# Shaping a Minibinder Against a Bacteroidota Response Regulator Domain

The target was a response regulatory domain-containing protein from Bacteroidota, and the sequence used may represent a single domain of it. Its binding site combined a loop bearing neighboring aspartates, a helix with exposed hydrophobic side chains and an arginine, and a nearby tryptophan.

Target sequence: MTKLFKFFLAICLIKKKIEMNIINNKLDKIDKTILIVDDNPDYLKEMEEVVGSFGFKTIIANGQKKAEEILEHTKPDLAIYDLVMEKDDSGFILSYRTKKKYPNLPIIMISAVTSKRGMTFSLDTKLEKQWIKADVFLPKGIRYDQLHREIEKLLKM

The starting minibinder, 65 residues long, faced this site with its third and fourth helices and the loop between them.

Starting binder sequence: MYEKILEEFKEKKIKEGISKEYAEKVVEKLKEKKNSPEFLYAINYMKFFFKNGLKVSAEALILFL

This is the structural model for those sequences.
Amino acid sequence: MTKLFKFFLAICLIKKKIEMNIINNKLDKIDKTILIVDDNPDYLKEMEEVVGSFGFKTIIANGQKKAEEILEHTKPDLAIYDLVMEKDDSGFILSYRTKKKYPNLPIIMISAVTSKRGMTFSLDTKLEKQWIKADVFLPKGIRYDQLHREIEKLLKM
Amino acid sequence: MYEKILEEFKEKKIKEGISKEYAEKVVEKLKEKKNSPEFLYAINYMKFFFKNGLKVSAEALILFL
Repeated sequence: MTKLFKFFLAICLIKKKIEMNIINNKLDKIDKTILIVDDNPDYLKEMEEVVGSFGFKTIIANGQKKAEEILEHTKPDLAIYDLVMEKDDSGFILSYRTKKKYPNLPIIMISAVTSKRGMTFSLDTKLEKQWIKADVFLPKGIRYDQLHREIEKLLKM
Repeated sequence: MYEKILEEFKEKKIKEGISKEYAEKVVEKLKEKKNSPEFLYAINYMKFFFKNGLKVSAEALILFL
């Protein structure tokens, strides 16, 4: 009787701890804001909906210029930038300026370049990783569960 | 080494309709910082973009300096 009761109590405490960890993870996400920058309005709306479905708050910008305006007064917890916007290198310019203002802000660069050209766009060399001011490069065709994992990894969740 | 990349930048900018004089000014500004981390960064940036068939803006190169 006493040993069986202690066993059931331990199982209940374990279940309660698991439930609290799930709740805490969800609460952590709703305190996180993701800046999403892309000049394609359909993709921007899709990403807002997808990233919102992960449980994060979102701020959207329709290009490099608007994103720079937002960053003057707002520090997001993570940023997702398209590479090609107003210019072929708009995403890199934005990443460079973002890291100068907020050195520790994680940046995901997402690009259609590899999809459109049939090439893998990647940071394959150690040299490229050393000088590029984005933390991760992803293709626009990435699965959204993989995007979710990359976001959580960079946010250390 | 970097001479080929700088010539490629000028050629591409002239094809885009940028004046030869302006493209040369950007290259000369880069060369003033030869052997600096900023110069090496600009060279690697151009190599990366050209490898991928993408244009490099003069704004980016000036920003790095």

All structures and binding outcomes described here were computational predictions, not measurements. Each mutant was made from, and compared with, the best design so far, called the template. Mutations always refer to the binder.

## Helices 3 and 4 and their connecting loop

The first mutant combined Phe49→Tyr, Gly53→Lys and Leu63→Phe. In the template, Phe49 touched the target's Asp89 and Phe92, Gly53 made a backbone hydrogen bond to its Arg117, and Leu63 lay against its Tyr96 and Arg97. The mutant ranked far lower and was dropped. It could not be placed reliably on the target. Every mutation added bulk, so crowding was one possible cause.

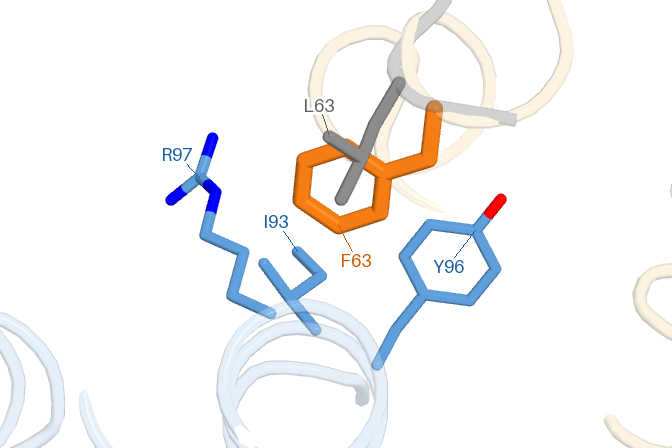
Leu63→Phe is overlaid on the template's pose, with the old side chain gray, the new one orange, and target Ile93, Tyr96 and Arg97 blue. In every panel, a dashed line is a polar contact in that particular model; some don't hold up in repeat predictions, and the text doesn't count them.

Glu59→Ser and Phe64→Leu altered helix 4. Glu59 had formed salt bridges with target Lys87 and Arg97 and touched Ile93, while Phe64 had rested on target Tyr96. The calculation strongly disfavored the pair and gave no dependable binding geometry. Serine could not supply a negative charge to the target's basic residues, which may have mattered, although the lost aromatic ring could also have contributed.

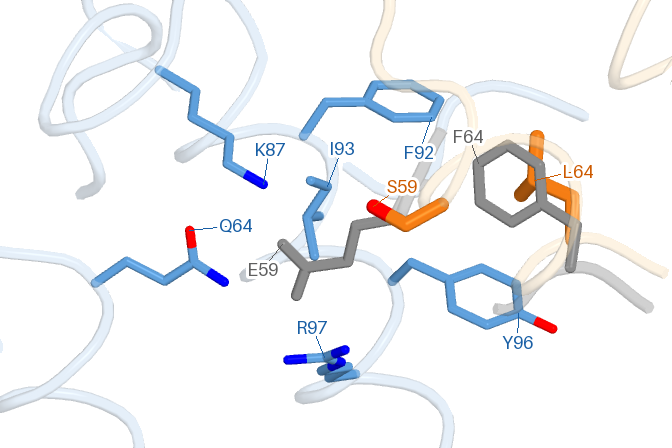
Glu59→Ser and Phe64→Leu are shown with target Lys87, Ile93, Tyr96 and Arg97.

Phe48→Arg, Leu54→Trp and Glu59→Met spanned the interface. Phe48 had sat among the target's Phe92, Phe121 and Trp131, Leu54 against its Asp88 and Val113, and Glu59 beside its Lys87 and Arg97. The predicted effect was strongly negative, so the starting design remained the template. The arrangement of the complex was uncertain. A charge in a hydrophobic patch, an oversized loop residue and lost salt bridges were all plausible explanations.

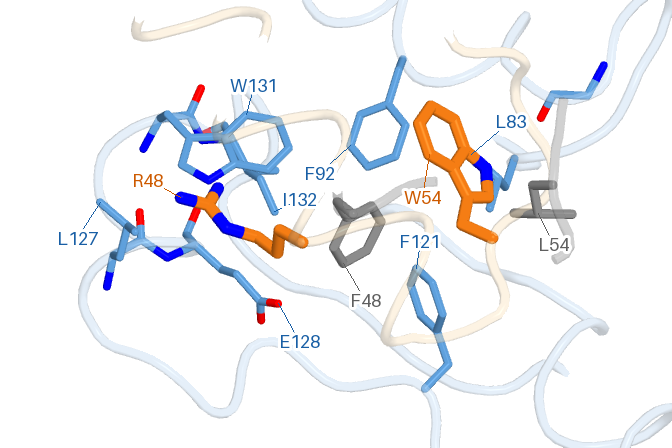
Leu54→Trp and Phe48→Arg are overlaid on the template's pose near target Asp88, Phe92, Phe121 and Trp131.

Pro37→Gln and Tyr41→Asp changed the early part of helix 3. Pro37 had no persistent partner, whereas Tyr41 touched target Tyr96, Trp131 and Lys133 and hydrogen-bonded to the Trp131 backbone. This mutant ranked higher and became the template. Gln37 formed a hydrogen bond to target Gln130, and Asp41 retained only the packing against Trp131. The new bond may have helped, as may an acid near target Lys133, but the two mutations were not tested separately.

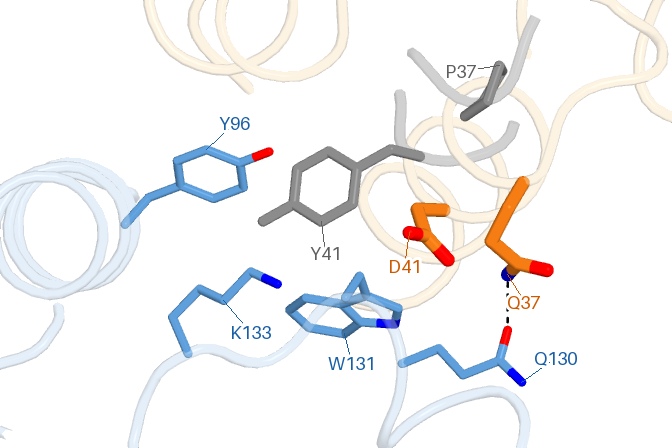
Tyr41→Asp and Pro37→Gln appear beside target Tyr96, Gln130, Trp131 and Lys133.

Leu54→Ile was then paired with Glu59→Ser. Leu54 contacted target Asp88 and Val113. Glu59, besides its salt bridges and packing, now hydrogen-bonded to target Gln64 and lay near the like-charged target Glu68. The mutant ranked far below the template, with no trustworthy model of the complex. Any relief of repulsion was apparently outweighed by losing the glutamate's favorable contacts, by the different branching of isoleucine, or by both.

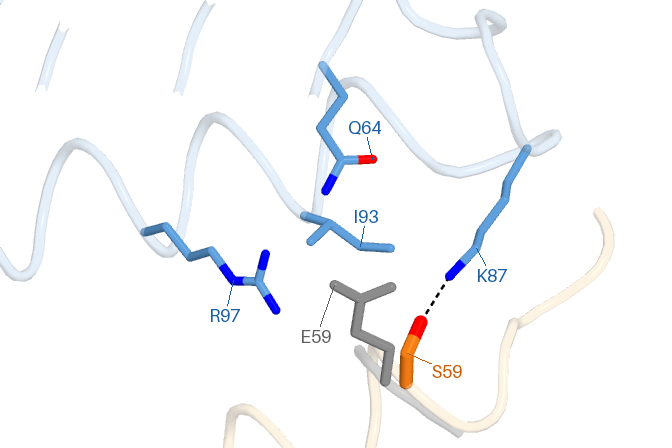
Glu59→Ser is shown with target Gln64, Lys87, Ile93 and Arg97.

## Around the target's acidic loop

Tyr45→Met and Ser57→Thr both involved partners of target Asp89. Tyr45 hydrogen-bonded to it and packed against it and the target's Phe92 and Trp131, while Ser57 held it through backbone and side-chain hydrogen bonds. The predicted effect was positive, and both mutations were carried forward. Met45 gave up the hydrogen bond but stayed against Trp131. Thr57 preserved the serine's bonds and added packing on Asp89, probably through its extra methyl group. Elsewhere, binder Asp41 gained a salt bridge to target Lys133, so the benefit may have had several sources.

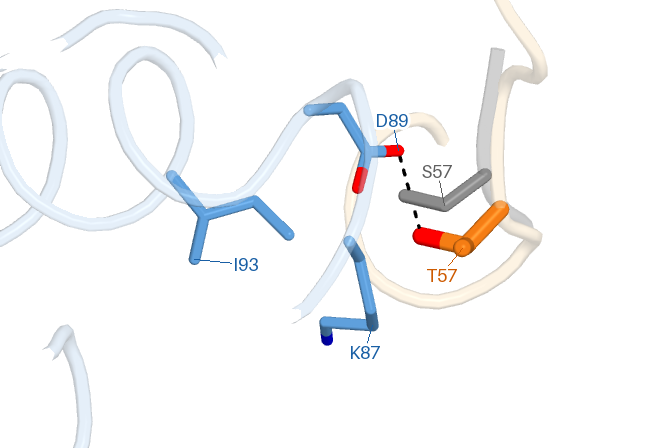
Ser57→Thr is drawn with target Lys87, Asp89 and Ile93.

The next mutant carried Asp41→Met, Leu54→Phe and Ala60→Lys. Asp41 had engaged the target's Trp131 and Lys133, Leu54 its Val84, Asp88 and Val113, and Ala60 its Asp89, Phe92 and Ile93. The combination was heavily disfavored by the calculation and was set aside. No reliable placement emerged. A lysine may not have fitted the space occupied by alanine, though the larger loop residue and the missing salt bridge were also candidates.

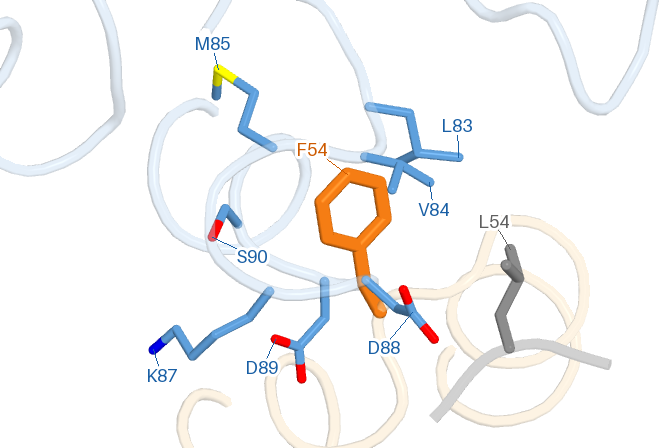
Leu54→Phe is overlaid on the template's pose beside target Leu83, Val84, Asp88 and Asp89.

## The scaffold behind the interface

Phe9→Trp in helix 1, Asn35→Gly in a loop and Ala58→Val in helix 4 replaced residues with no lasting target contact. The calculation favored this mutant, making it the template. The new residues also stayed clear of the target, but binder Asn44, Phe48 and Thr57 gained packing with target Trp131, Leu83 and Lys87, respectively, and binder Phe49 lost contact with target Asp88. Direct contacts did not explain the result; a subtle adjustment of the binder's fold was one possibility.

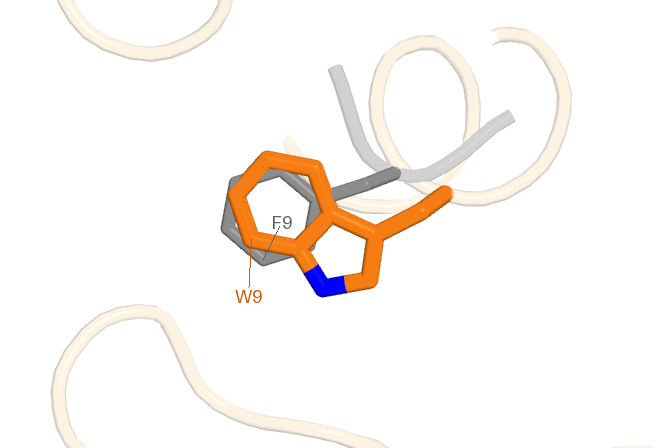
Phe9→Trp is shown with no target residue near enough to be drawn.

## The hydrophobic patch and its charged neighbors

Phe48→Leu, Asn52→Gln and Leu54→Val were introduced together. Phe48 had touched target Leu83, Phe121 and Trp131. Asn52 and Leu54 both met target Val113, with Leu54 also reaching its Val84 and Asp88. The mutant ranked much lower and could not be positioned with confidence. Although each mutation preserved general chemical character, the smaller side chains at 48 and 54 may have left the hydrophobic surface poorly covered.

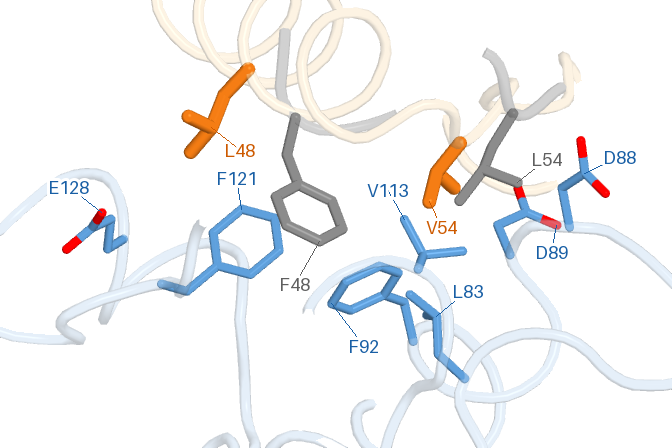
Leu54→Val and Phe48→Leu appear with target Leu83, Asp88, Val113 and Phe121.

Asn52→Thr and Thr57→Lys changed one residue resting on target Val113 and another that touched target Lys87 and hydrogen-bonded to its Asp89. A large negative effect was predicted. Thr52 contacted target Val113 and Phe121, while Lys57 kept the backbone bond to Asp89 and exchanged the side-chain bond for a salt bridge. Along helix 3, however, Gln37, Met45 and Phe48 lost their respective contacts with target Gln130, Phe92 and Leu83, and Phe48 found other partners. The new salt bridge apparently did not compensate for this rearrangement.

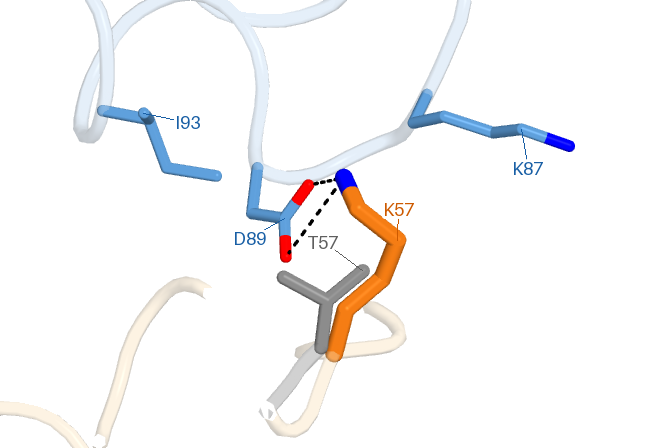
Thr57→Lys is shown beside target Lys87, Asp89 and Ile93.

Phe48→Tyr, Lys55→His and Phe64→Ile followed. In the unchanged template, Phe48 met the target's Leu83, Phe121 and Trp131, Lys55 packed against its Asp88 and made a backbone hydrogen bond there, and Phe64 touched its Phe92. This mutant ranked lower. Tyr48 contacted target Val113 and Trp131 but left Leu83 and Phe121, His55 kept only the backbone bond, and Ile64 still reached Phe92. A hydroxyl in hydrophobic surroundings or reduced packing on Asp88 could have accounted for the decline.

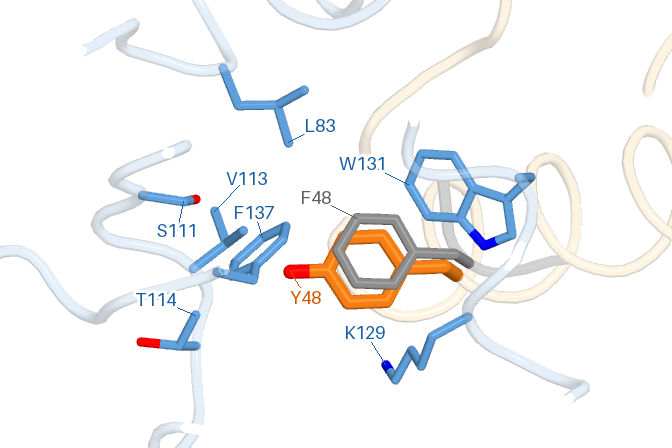
Phe48→Tyr is drawn among target Leu83, Val113, Trp131 and Phe137.

Phe48→Leu with Glu59→Arg changed the same aromatic position and the glutamate paired with target Lys87 and Arg97. The calculation disfavored the mutant by a wide margin. Leu48 retained target Phe121 and Trp131 but lost Leu83. Arg59 lost the salt bridges and brought a positive charge close to Arg97, and binder Asp41 no longer paired with target Lys133. Repulsion probably compounded the thinner packing.

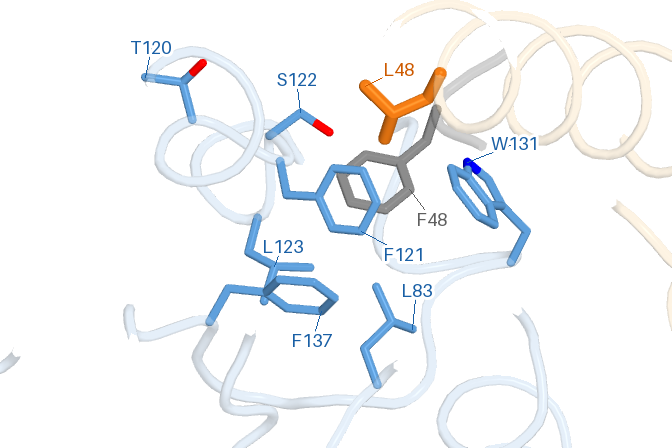
Phe48→Leu appears with target Leu83, Phe121, Trp131 and Phe137.

Phe49→Tyr and Glu59→Tyr placed a tyrosine on each interface helix. Phe49 had lain against target Asp89 and Trp131, and Glu59 had combined its salt bridges with packing on target Ile93 and Arg97. The predicted effect was negative. Tyr49 kept the old contacts and added target Asp88, whereas Tyr59 touched only Ile93. The missing charge at 59 therefore seemed the likelier cause.

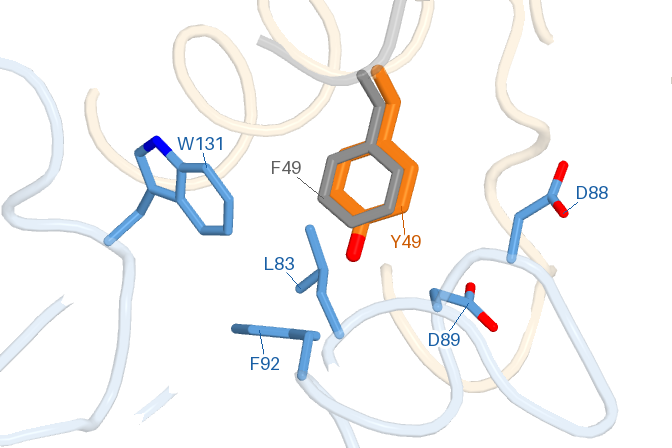
Phe49→Tyr is shown near target Asp88, Asp89, Phe92 and Trp131.

Phe49→Leu, Glu59→Gln and Ala60→Val revisited those positions, with the same template contacts, and included the alanine lying against target Asp89, Phe92 and Ile93. The mutant ranked far lower, leaving the template in place. The binder shifted on the target: Leu49 moved to target Phe92, and Val60 lost that residue. Gln59 hydrogen-bonded to target Gln64 and touched Ile93 but formed no salt bridge. Binder Asp41 gained target Tyr96, while contacts with target Gln130 and Leu83 were lost. Extra bulk at 60 may have displaced a binder that was no longer held by the glutamate's charge.

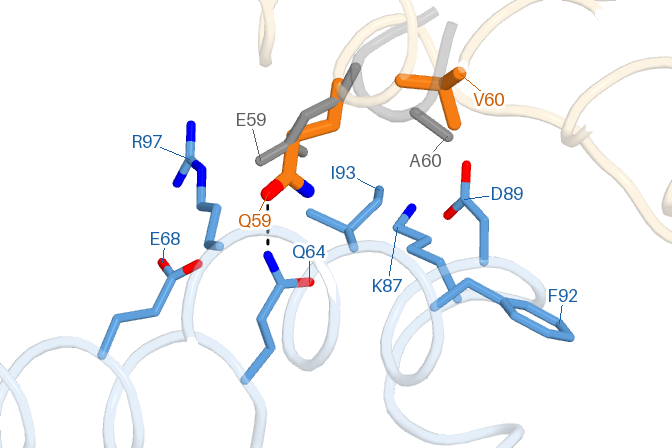
Glu59→Gln and Ala60→Val are drawn with target Gln64, Asp89, Phe92, Ile93 and Arg97.

Met1→Ser, Glu8→Arg and Phe48→Trp combined two positions lacking stable target contacts with the residue facing target Leu83, Phe121 and Trp131. This mutant was favored by the calculation, and all three mutations entered the template. Trp48 kept Leu83 and Trp131 and traded Phe121 for target Val113 and Phe137, while binder Asn44 lost its contact with Trp131. Ser1 and Arg8 remained outside the interface. Broader coverage by the indole ring was the most direct explanation, although a contribution from the other mutations could not be excluded.

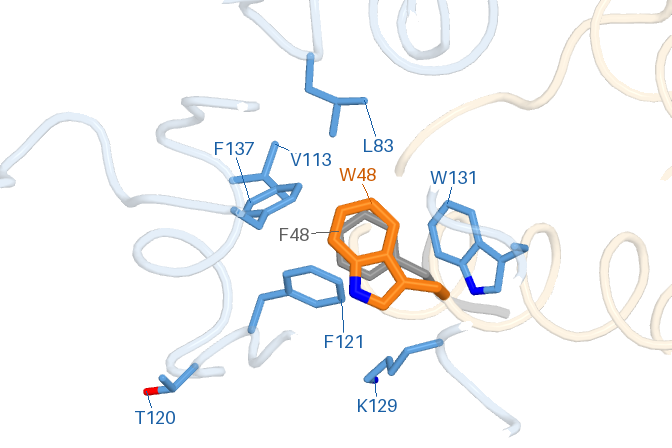
Phe48→Trp is shown among target Leu83, Val113, Trp131 and Phe137.

Asn44→Tyr, Glu59→Met and Leu63→Lys were made on this template. Asn44 touched target Glu128, and Glu59 packed on target Ile93 and formed a salt bridge with its Arg97. Leu63 lay across target Phe92, Ile93 and Tyr96, with a backbone hydrogen bond to the tyrosine. The predicted effect was strongly negative, and the mutations were discarded. Tyr44 still met Glu128, but Met59 kept only Ile93, and Lys63 lost Ile93 while approaching Arg97. Removing a negative charge and adding a positive one beside that arginine probably turned attraction into repulsion.

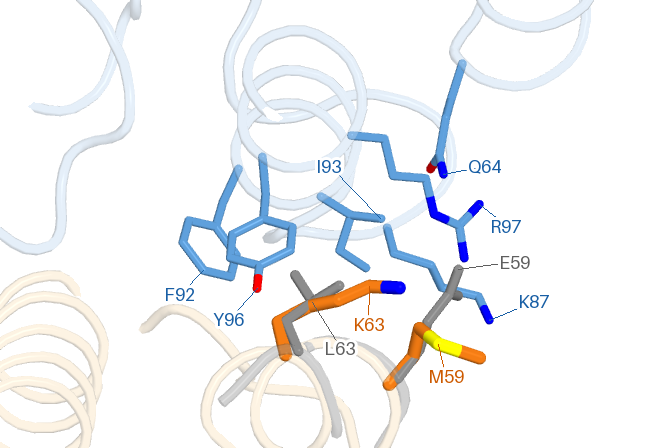
Leu63→Lys and Glu59→Met appear with target Phe92, Ile93, Tyr96 and Arg97.

## The interface as a whole

The best design carried Met1→Ser, Glu8→Arg, Phe9→Trp, Asn35→Gly, Pro37→Gln, Tyr41→Asp, Tyr45→Met, Phe48→Trp, Ser57→Thr and Ala58→Val. It ranked far higher than the starting design, and its interface was predicted with confidence.

Final binder sequence: SYEKILERWKEKKIKEGISKEYAEKVVEKLKEKKGSQEFLDAINMMKWFFKNGLKVTVEALILFL

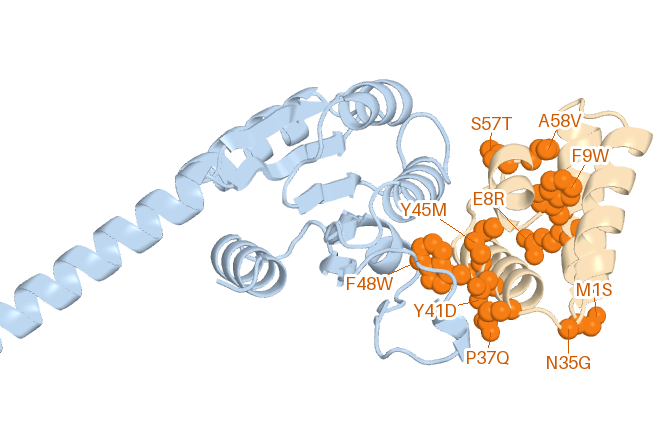
The final complex is shown with the target pale blue, the binder pale orange, and side chains that differ from the start as orange spheres.

Because every mutant contained more than one mutation, preferences at single positions remained inferences. On helix 3, the predictions favored a hydrophobic face of Met45, Trp48 and Phe49 around target Trp131, with Asp41 at its edge. Position 48 appeared best served by a large aromatic ring reaching target Leu83; mutants with leucine, tyrosine or arginine there ranked lower, as did those replacing Phe49.

In the binder's loop, the predictions favored Leu54 against target Val84 and Val113, a backbone hydrogen bond from Lys55 to target Asp88, and a small hydroxyl-bearing residue at 57 for target Asp89. On helix 4, they favored Glu59 beside target Arg97, a small Ala60, and hydrophobic Leu63 and Phe64 against the target helix bearing Phe92 and Tyr96.

The changes to avoid, by the same predictions, were removing the negative charge at 59, altering the size or branching of Leu54, enlarging Ala60, substituting lysine at 57, and placing positive charge near the target's Arg97.